The target is the RRM domain of mouse RNA-binding protein 20.

Target sequence: RVVHICNLPEGSCTENDVINLGLPFGKVTNYILMKSTNQAFLEMAYTEAAQAMVQYYQEKPAIINGEKLLIRMSTR

Starting minibinder sequence: DHPVASAAKMIMDIVLDNPDIDKDEVVRIFDRAMRRGAIEVLRLKLKDLRRARRAIRRVKLYMRQFARRSSDKKVARKLRRIVNRFVRAVQ

The predicted pose of the binder on its target:
Amino acid sequence: RVVHICNLPEGSCTENDVINLGLPFGKVTNYILMKSTNQAFLEMAYTEAAQAMVQYYQEKPAIINGEKLLIRMSTR
Amino acid sequence: DHPVASAAKMIMDIVLDNPDIDKDEVVRIFDRAMRRGAIEVLRLKLKDLRRARRAIRRVKLYMRQFARRSSDKKVARKLRRIVNRFVRAVQ
């Protein structure tokens, strides 16, 4: 139920920006912003919300400053 | 789980799932989360000691599980040190 987000814009991305990416799909229970590598991890309350989020952004990419955000399920 | 235990588990799972993650930054994020969590657990002890003790036990459990599963001894040692400080602060 964790979503991995890459290619965040340098220096201008806030924690609220990351949360707002997930809110349309359900409750956000936690997040981590990795500023050193412009990545974030967003925890959704339900796996279904995380999957819907990933599917949506793979079909309709979020573009910030001309760069497409890479949004995928956090898996290992 | 209490928010401190949930945060500890999430961060540890992220480390296990992402071997290429910036280890120094994630350790700093964990440290901040545990420091904030210690304040929250101390406040919880004043109104619900049983839940506070449970939160502490869950953090310790997640640390044991992480230590068993992690291949990165240096990261595990750093997280363990942070958890030990947390436990000392709240017990």

All structures and binding outcomes here are computed predictions, not measurements.

Trial 1 makes Glu25Asp in the starting design, the first parent, and the predicted effect is strongly negative. Glu25, on binder helix 2, lies against target Met34, Lys35 and Ser36, hydrogen bonding to the backbone of the latter two and to the Ser36 side chain. With aspartate, no reliable binding pose emerges. The charge is the same but the side chain is one carbon shorter, which suggests that reach to this target loop matters.

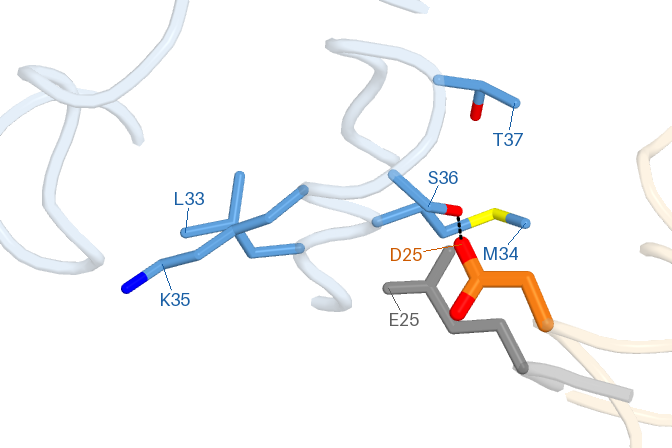
Glu25Asp beside target Met34, Lys35 and Ser36, with the old side chain in gray, the new one in orange and target residues in blue. Throughout, dashed lines are the polar contacts of just the one model drawn; a bond that most other predictions lack is treated as absent in the text.

Trial 2, Ile29Tyr, underperforms the parent in silico by a wide margin. Ile29 on binder helix 2 rests against Ile32 on a target strand, whereas the tyrosine variant cannot be placed with confidence. The long aromatic side chain may be too bulky for this spot.

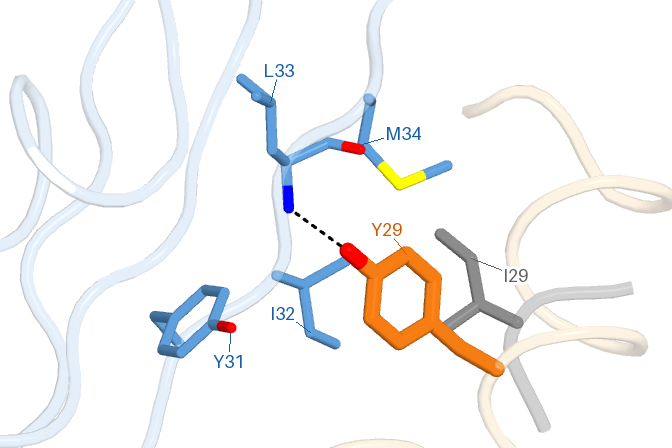
Ile29Tyr near target Tyr31, Ile32, Leu33 and Met34.

In trial 3, Glu25Lys gives much lower predicted affinity. Lysine replaces a carboxylate that accepts hydrogen bonds from target Lys35 and Ser36 with a positive group that donates them. That mismatch probably explains why no convincing complex forms.

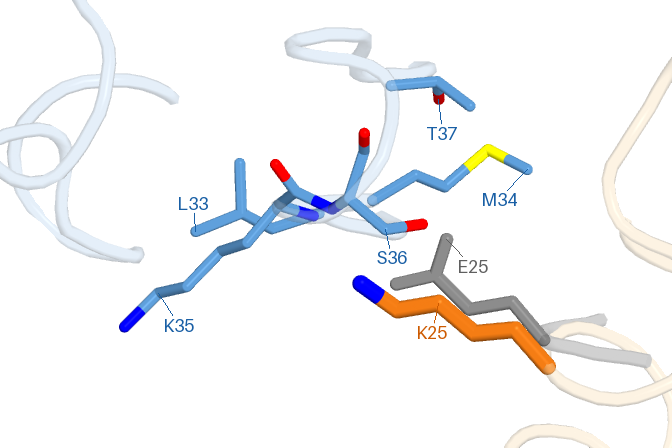
Glu25Lys alongside target Met34, Lys35 and Ser36.

Trial 4 combines Ile11Glu/Glu25Asp/Val26Ala, with a large negative predicted effect. In the parent, Ile11 on helix 1 covers target Ile32, and Val26 on helix 2 only grazes target Met34. The variant has no dependable pose. A charge beside Ile32 may be costly, but Glu25Asp is already very damaging alone, so the other mutations cannot be judged.

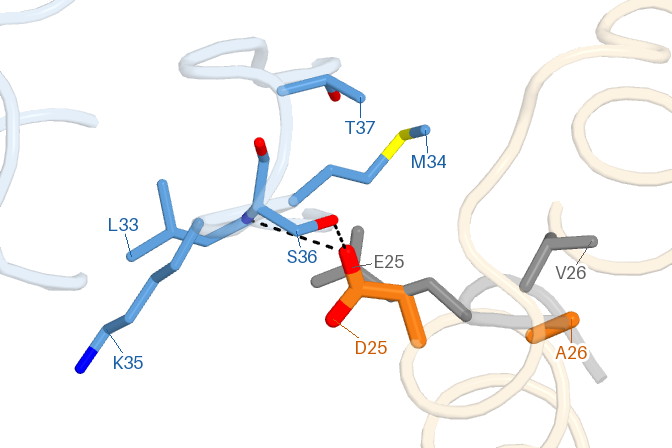
Glu25Asp and Val26Ala with the target segment from Leu33 to Thr37.

Trial 5 pairs Ile29His/Leu79Met and outperforms in silico, becoming the parent. Binder His29 keeps the packing against target Ile32 and adds a hydrogen bond to the backbone of target Leu33. Position 79, on binder helix 4, has no lasting target contact before or after. Histidine, smaller than tyrosine and able to bond to the strand, is the likelier source of the gain, though the mutations are not tested apart.

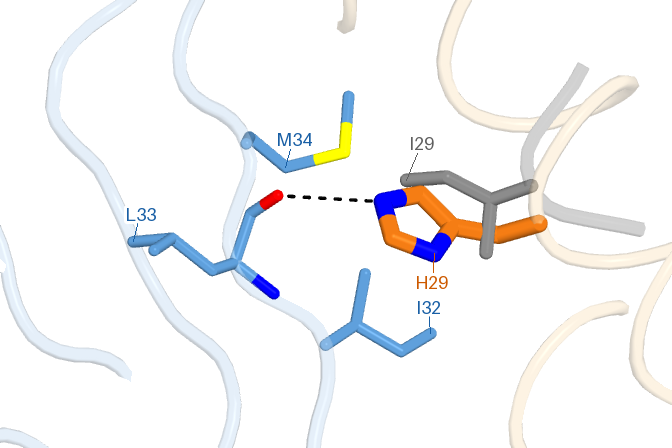
Ile29His next to target Ile32, Leu33 and Met34.

With Asn18Tyr in trial 6, predicted affinity is higher, and the mutation is carried forward. Asn18, in the loop after binder helix 1, leans on target Phe41. Tyrosine keeps that contact, extends to target His4, and hydrogen bonds to target Ser74 and the Thr75 backbone. Its ring seems to suit the aromatic patch on the target's sheet while bringing a hydroxyl within reach of the neighboring loop.

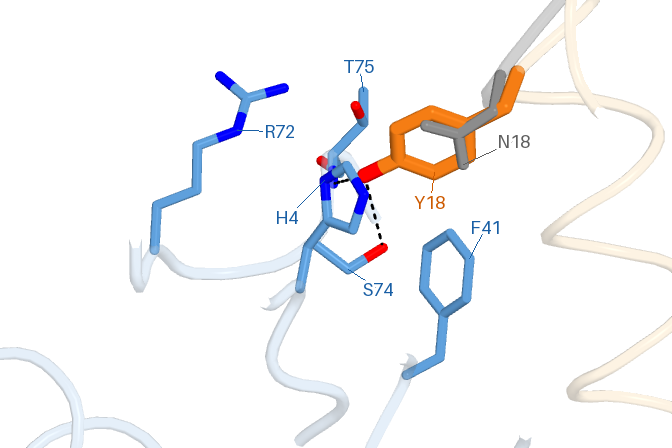
Asn18Tyr among target His4, Phe41, Ser74 and Thr75.

Trial 7 introduces Ala7Tyr/Ala8Val/His29Asn; the predicted effect is positive, and all three enter the parent. On binder helix 1, Tyr7 packs against target Asn30, which alanine only brushes, while position 8 stays off the interface. Binder Asn29 still meets target Ile32 but gives up the Leu33 hydrogen bond, so that bond is dispensable here. Binder Pro3 gains a backbone hydrogen bond to Asn30, and binder Met10 leaves target Ile32, Phe41 and Glu43 for Tyr31. Fuller coverage of Asn30 may drive the gain, but no mutation is isolated.

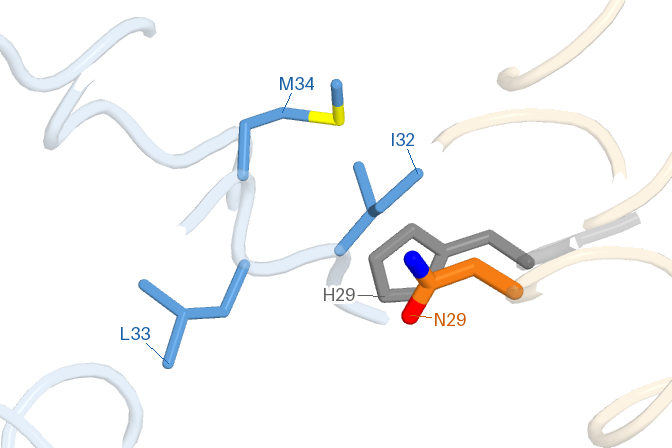
His29Asn beside target Ile32, Leu33 and Met34.

Trial 8, Ile14Ser/Glu25Leu, underperforms heavily in silico, and its pose is uncertain. Serine removes the hydrophobic bulk that Ile14, on binder helix 1, sets against target Phe41. Leucine cannot make Glu25's hydrogen bonds to target Lys35 and Ser36. Either loss could be responsible.

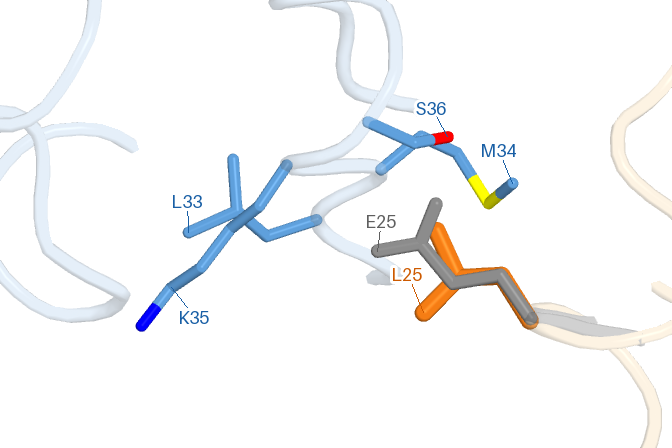
Glu25Leu overlaid on the parent's pose, near target Met34, Lys35 and Ser36.

For Tyr7Phe/Asp22Ser/Glu25Asp in trial 9, predicted affinity is far lower. Binder Phe7 preserves the packing against target Asn30, but Ser22 in the binder loop loses aspartate's hydrogen bond to target Ser36. Binder Asp25 still touches target Met34 and bonds to the Ser36 side chain, yet no longer bonds to the backbone of Lys35 and Ser36. This supports the idea that aspartate is too short, although the other mutations may share the cost.

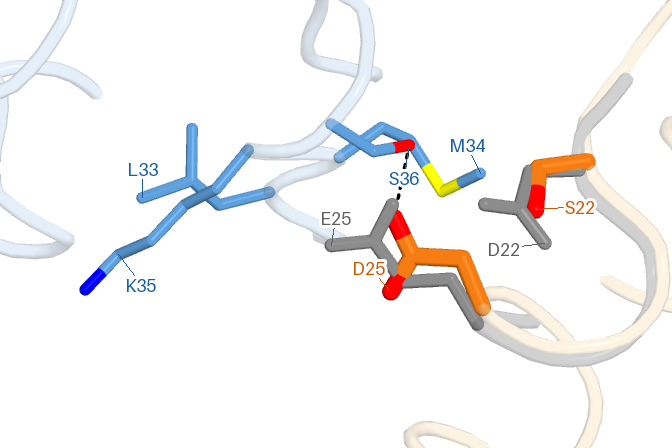
Glu25Asp and Asp22Ser facing target Met34, Lys35 and Ser36.

Trial 10 makes Met12Phe, which outperforms the parent in silico and is kept. Neither side chain at this helix 1 position touches the target consistently, though binder Val26 gains packing against target Ile32. Phenylalanine might adjust how the binder's helices sit together, but its own contacts do not explain the result.

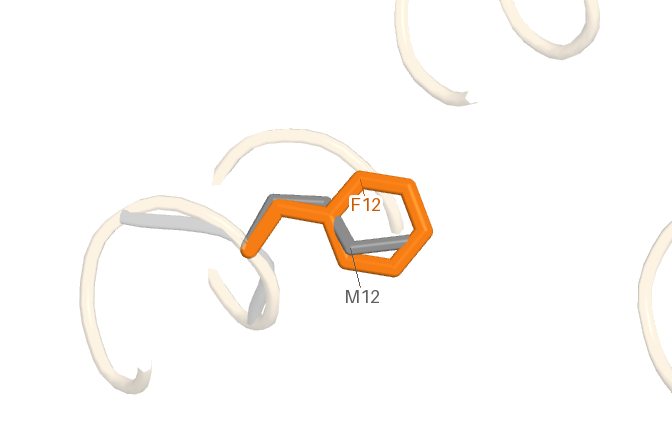
Met12Phe, with no target residue close enough to be drawn.

In trial 11, Ala5Leu/Tyr7Arg/Ala89Asp has a strongly negative predicted effect. Binder positions 5 and 89 remain off the interface, and Arg7 both packs against target Asn30 and hydrogen bonds to it. Binder Met10 regains its earlier partners. However, the hydrogen bonds from binder Pro3 to Asn30 and from binder Ser6 to target Glu43 disappear, as does Val26's contact with target Ile32. Helix 1 may have shifted unfavorably, through a mutation that cannot be singled out.

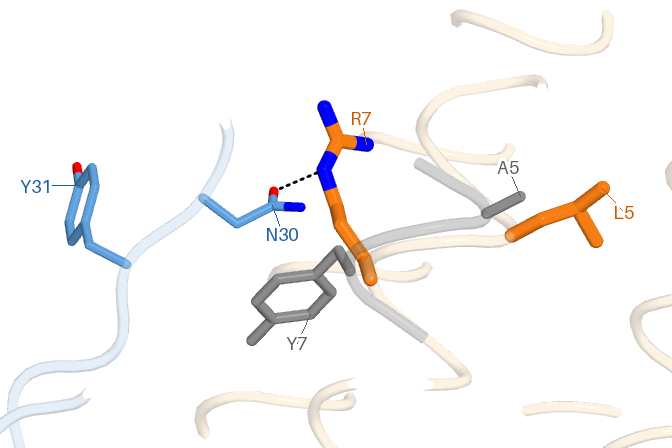
Tyr7Arg and Ala5Leu with target Asn30 and Tyr31.

Trial 12 tests Ile14Asn, and predicted affinity is much lower. Binder residue 14 leaves target Phe41 for Val2 and Ser74, hydrogen bonding to the latter. Binder Val15 picks up target Met34 and Phe41, while binder Asp13 and Val26 lose their packing against target Arg76 and Met34, respectively. A new polar contact apparently cannot make up for isoleucine's hydrophobic fit against the Phe41 ring.

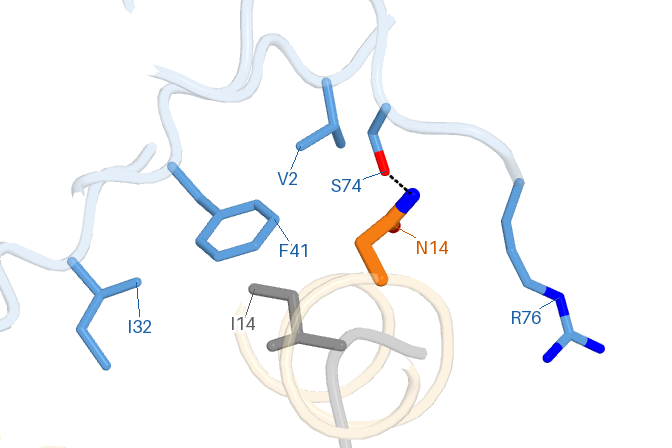
Ile14Asn among target Val2, Ile32, Phe41, Ser74 and Arg76.

Pro3Ile/Glu25Ala/Arg69Lys, trial 13, greatly underperforms in silico and yields no trustworthy pose. In the parent, the Pro3 backbone bonds to target Asn30, and Arg69 on helix 3 sits near the like charge of target Arg76. Lysine keeps that positive charge. Removing the Glu25 carboxylate is a plausible main cause, though replacing proline could also disturb the start of helix 1.

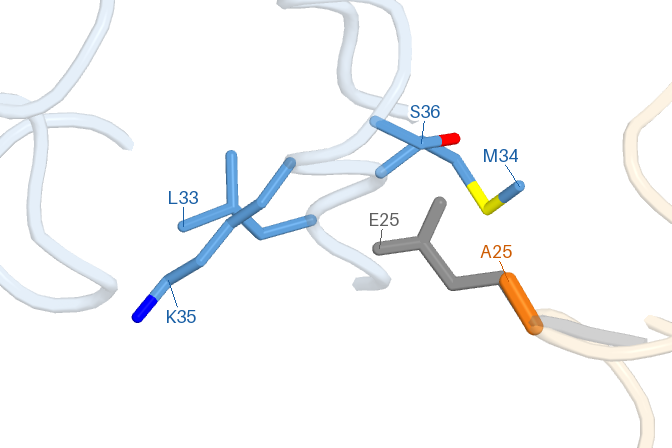
Glu25Ala superimposed on the parent's pose, beside target Met34, Lys35 and Ser36.

The predicted effect of Glu25Met in trial 14 is large and negative. Methionine has roughly glutamate's reach and could in principle pack against target Met34, but no well-defined complex results. Length seems insufficient without the hydrogen bonds to target Lys35 and Ser36.

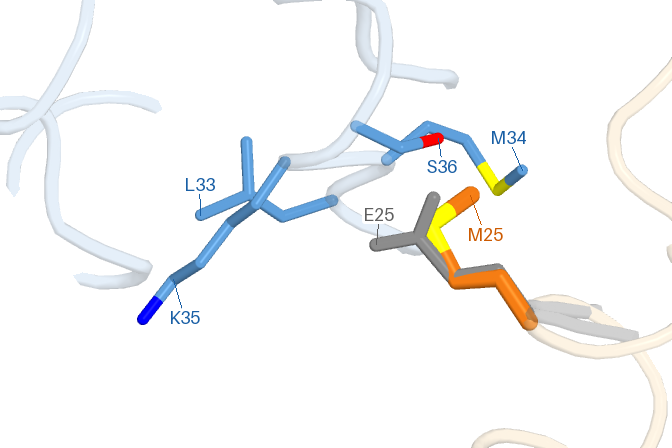
Glu25Met placed on the parent's pose, with target Met34, Lys35 and Ser36.

Trial 15 pairs Ser6Ile/Tyr18Met, leaving predicted affinity far lower and the pose unresolved. Ser6 on binder helix 1 hydrogen bonds to target Arg1 and Glu43, which an isoleucine side chain cannot do. Methionine lacks the ring and hydroxyl with which binder Tyr18 engages target His4, Phe41 and Thr75. Both mutations may contribute.

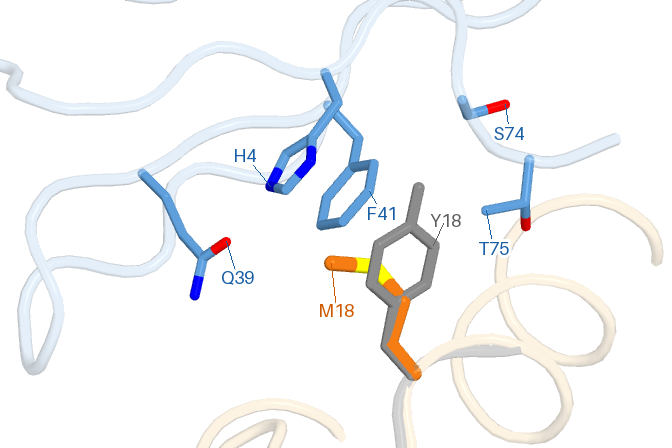
Tyr18Met overlaid on the parent's pose, near target His4, Phe41, Ser74 and Thr75.

In trial 16, Pro3Asp/Ile11Leu/Leu16Met underperforms sharply in silico. Along binder helix 1, Asp3 loses the backbone bond to target Asn30, Leu11 still meets target Ile32, and Met16 drops a glancing contact with target Arg76. Binder Asp1 gains a salt bridge to target Lys27, His2 a bond to the target Thr29 backbone, and Met10 a contact with Ile32. Meanwhile, binder Ser6 parts from target Glu43, and binder Val26 and Asn29 from Ile32. The new contacts appear not to repay those lost.

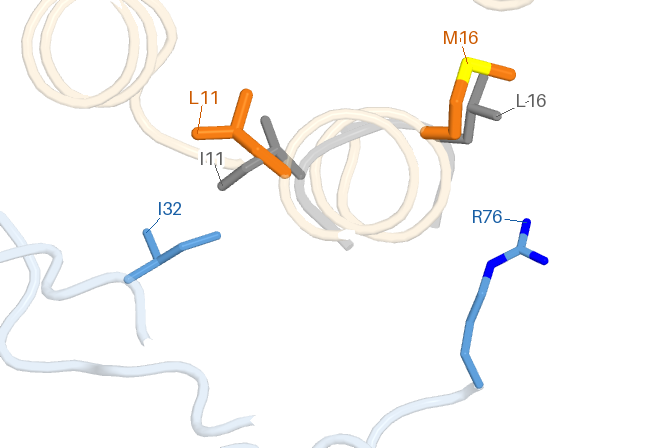
Ile11Leu and Leu16Met with target Ile32 and Arg76.

Trial 17 combines Leu16Glu/Ile21Val/Glu25Asn, and the predicted effect is strongly negative, with no reliable placement on the target. In the parent, Leu16 only skims target Arg76, while loop residue Ile21 spans target Met34 and Phe41. Valine offers less hydrophobic surface there, and asparagine lacks both the length and the charge of Glu25. The latter change is the likelier cause, but the effects are not separated.

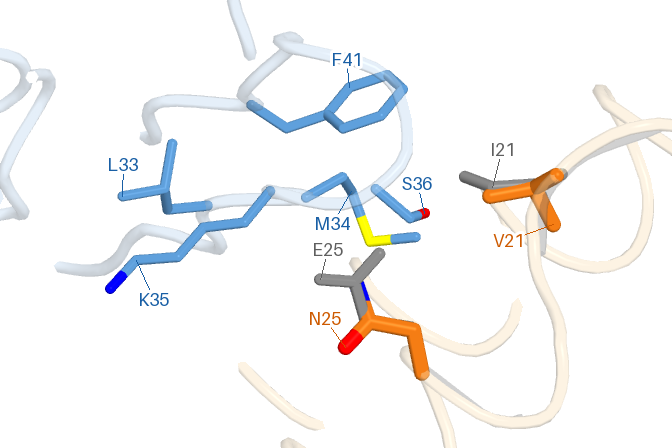
Glu25Asn and Ile21Val set on the parent's pose, beside target Met34, Lys35, Ser36 and Phe41.

With Glu25Ser in trial 18, predicted affinity is much lower. Serine can hydrogen bond, but it is neutral and probably too short to take over glutamate's contacts with target Met34, Lys35 and Ser36. No credible pose is found.

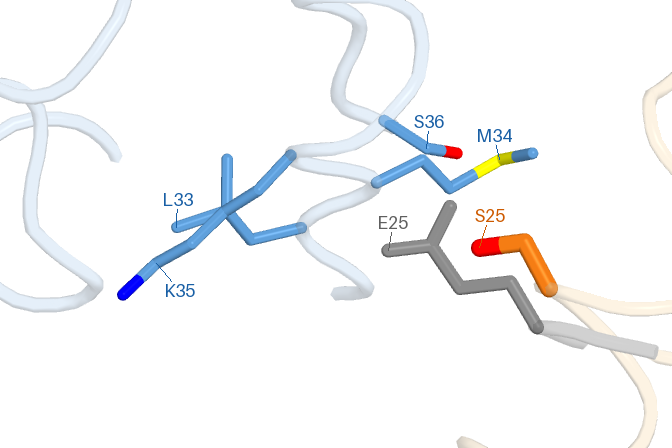
Glu25Ser alongside target Leu33, Met34, Lys35 and Ser36.

The best design overall is the parent from trial 10, carrying Ala7Tyr/Ala8Val/Met12Phe/Asn18Tyr/Ile29Asn/Leu79Met. Its predicted affinity is far higher than the starting design's, and its interface is confidently modelled.

Final sequence: DHPVASYVKMIFDIVLDYPDIDKDEVVRNFDRAMRRGAIEVLRLKLKDLRRARRAIRRVKLYMRQFARRSSDKKVARKMRRIVNRFVRAVQ

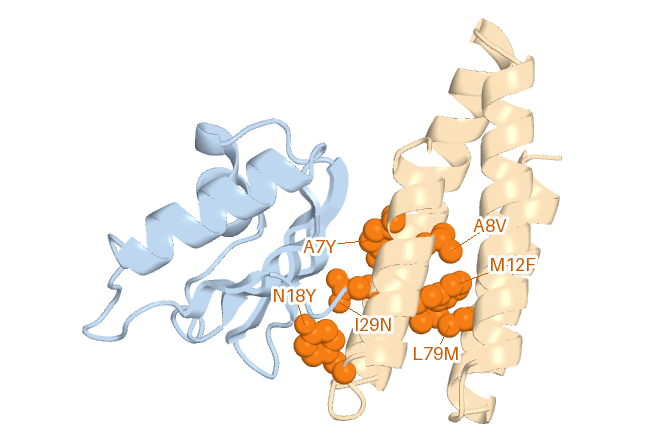
The final complex, with the target in pale blue, the binder in pale orange and side chains that differ from the start as orange spheres.

The predictions most clearly favor glutamate at binder position 25, where a long side chain ending in a carboxylate reaches the target's Lys35 and Ser36 loop, supported by binder Asp22. Over the target's sheet they favor hydrophobic cover: binder Ile14 and Ile21 on Phe41, Ile21 and Val26 on Met34, and Ile11 and Val26 on Ile32, although only Ile14 is tested alone. Tyrosine is favored at binder position 18, joining aromatic packing on target His4 and Phe41 to a backbone hydrogen bond at Thr75.

Around this center, the favored designs have histidine or asparagine at binder position 29 beside target Ile32, and Phe12 appears to help indirectly. The best also holds target Asn30 with Pro3, Tyr7 and Met10, and target Arg1 and Glu43 with the small, polar Ser6; the evidence in this region comes from combined mutations. Binder Asp13 and Asp17 form modelled salt bridges with target Arg76, but remain untested.

The predictions argue against shortening, neutralizing or reversing the charge of Glu25, against a polar residue at position 14, and against tyrosine at position 29. They also disfavor variants that gain new hydrogen bonds at the expense of established contacts on the target's strands.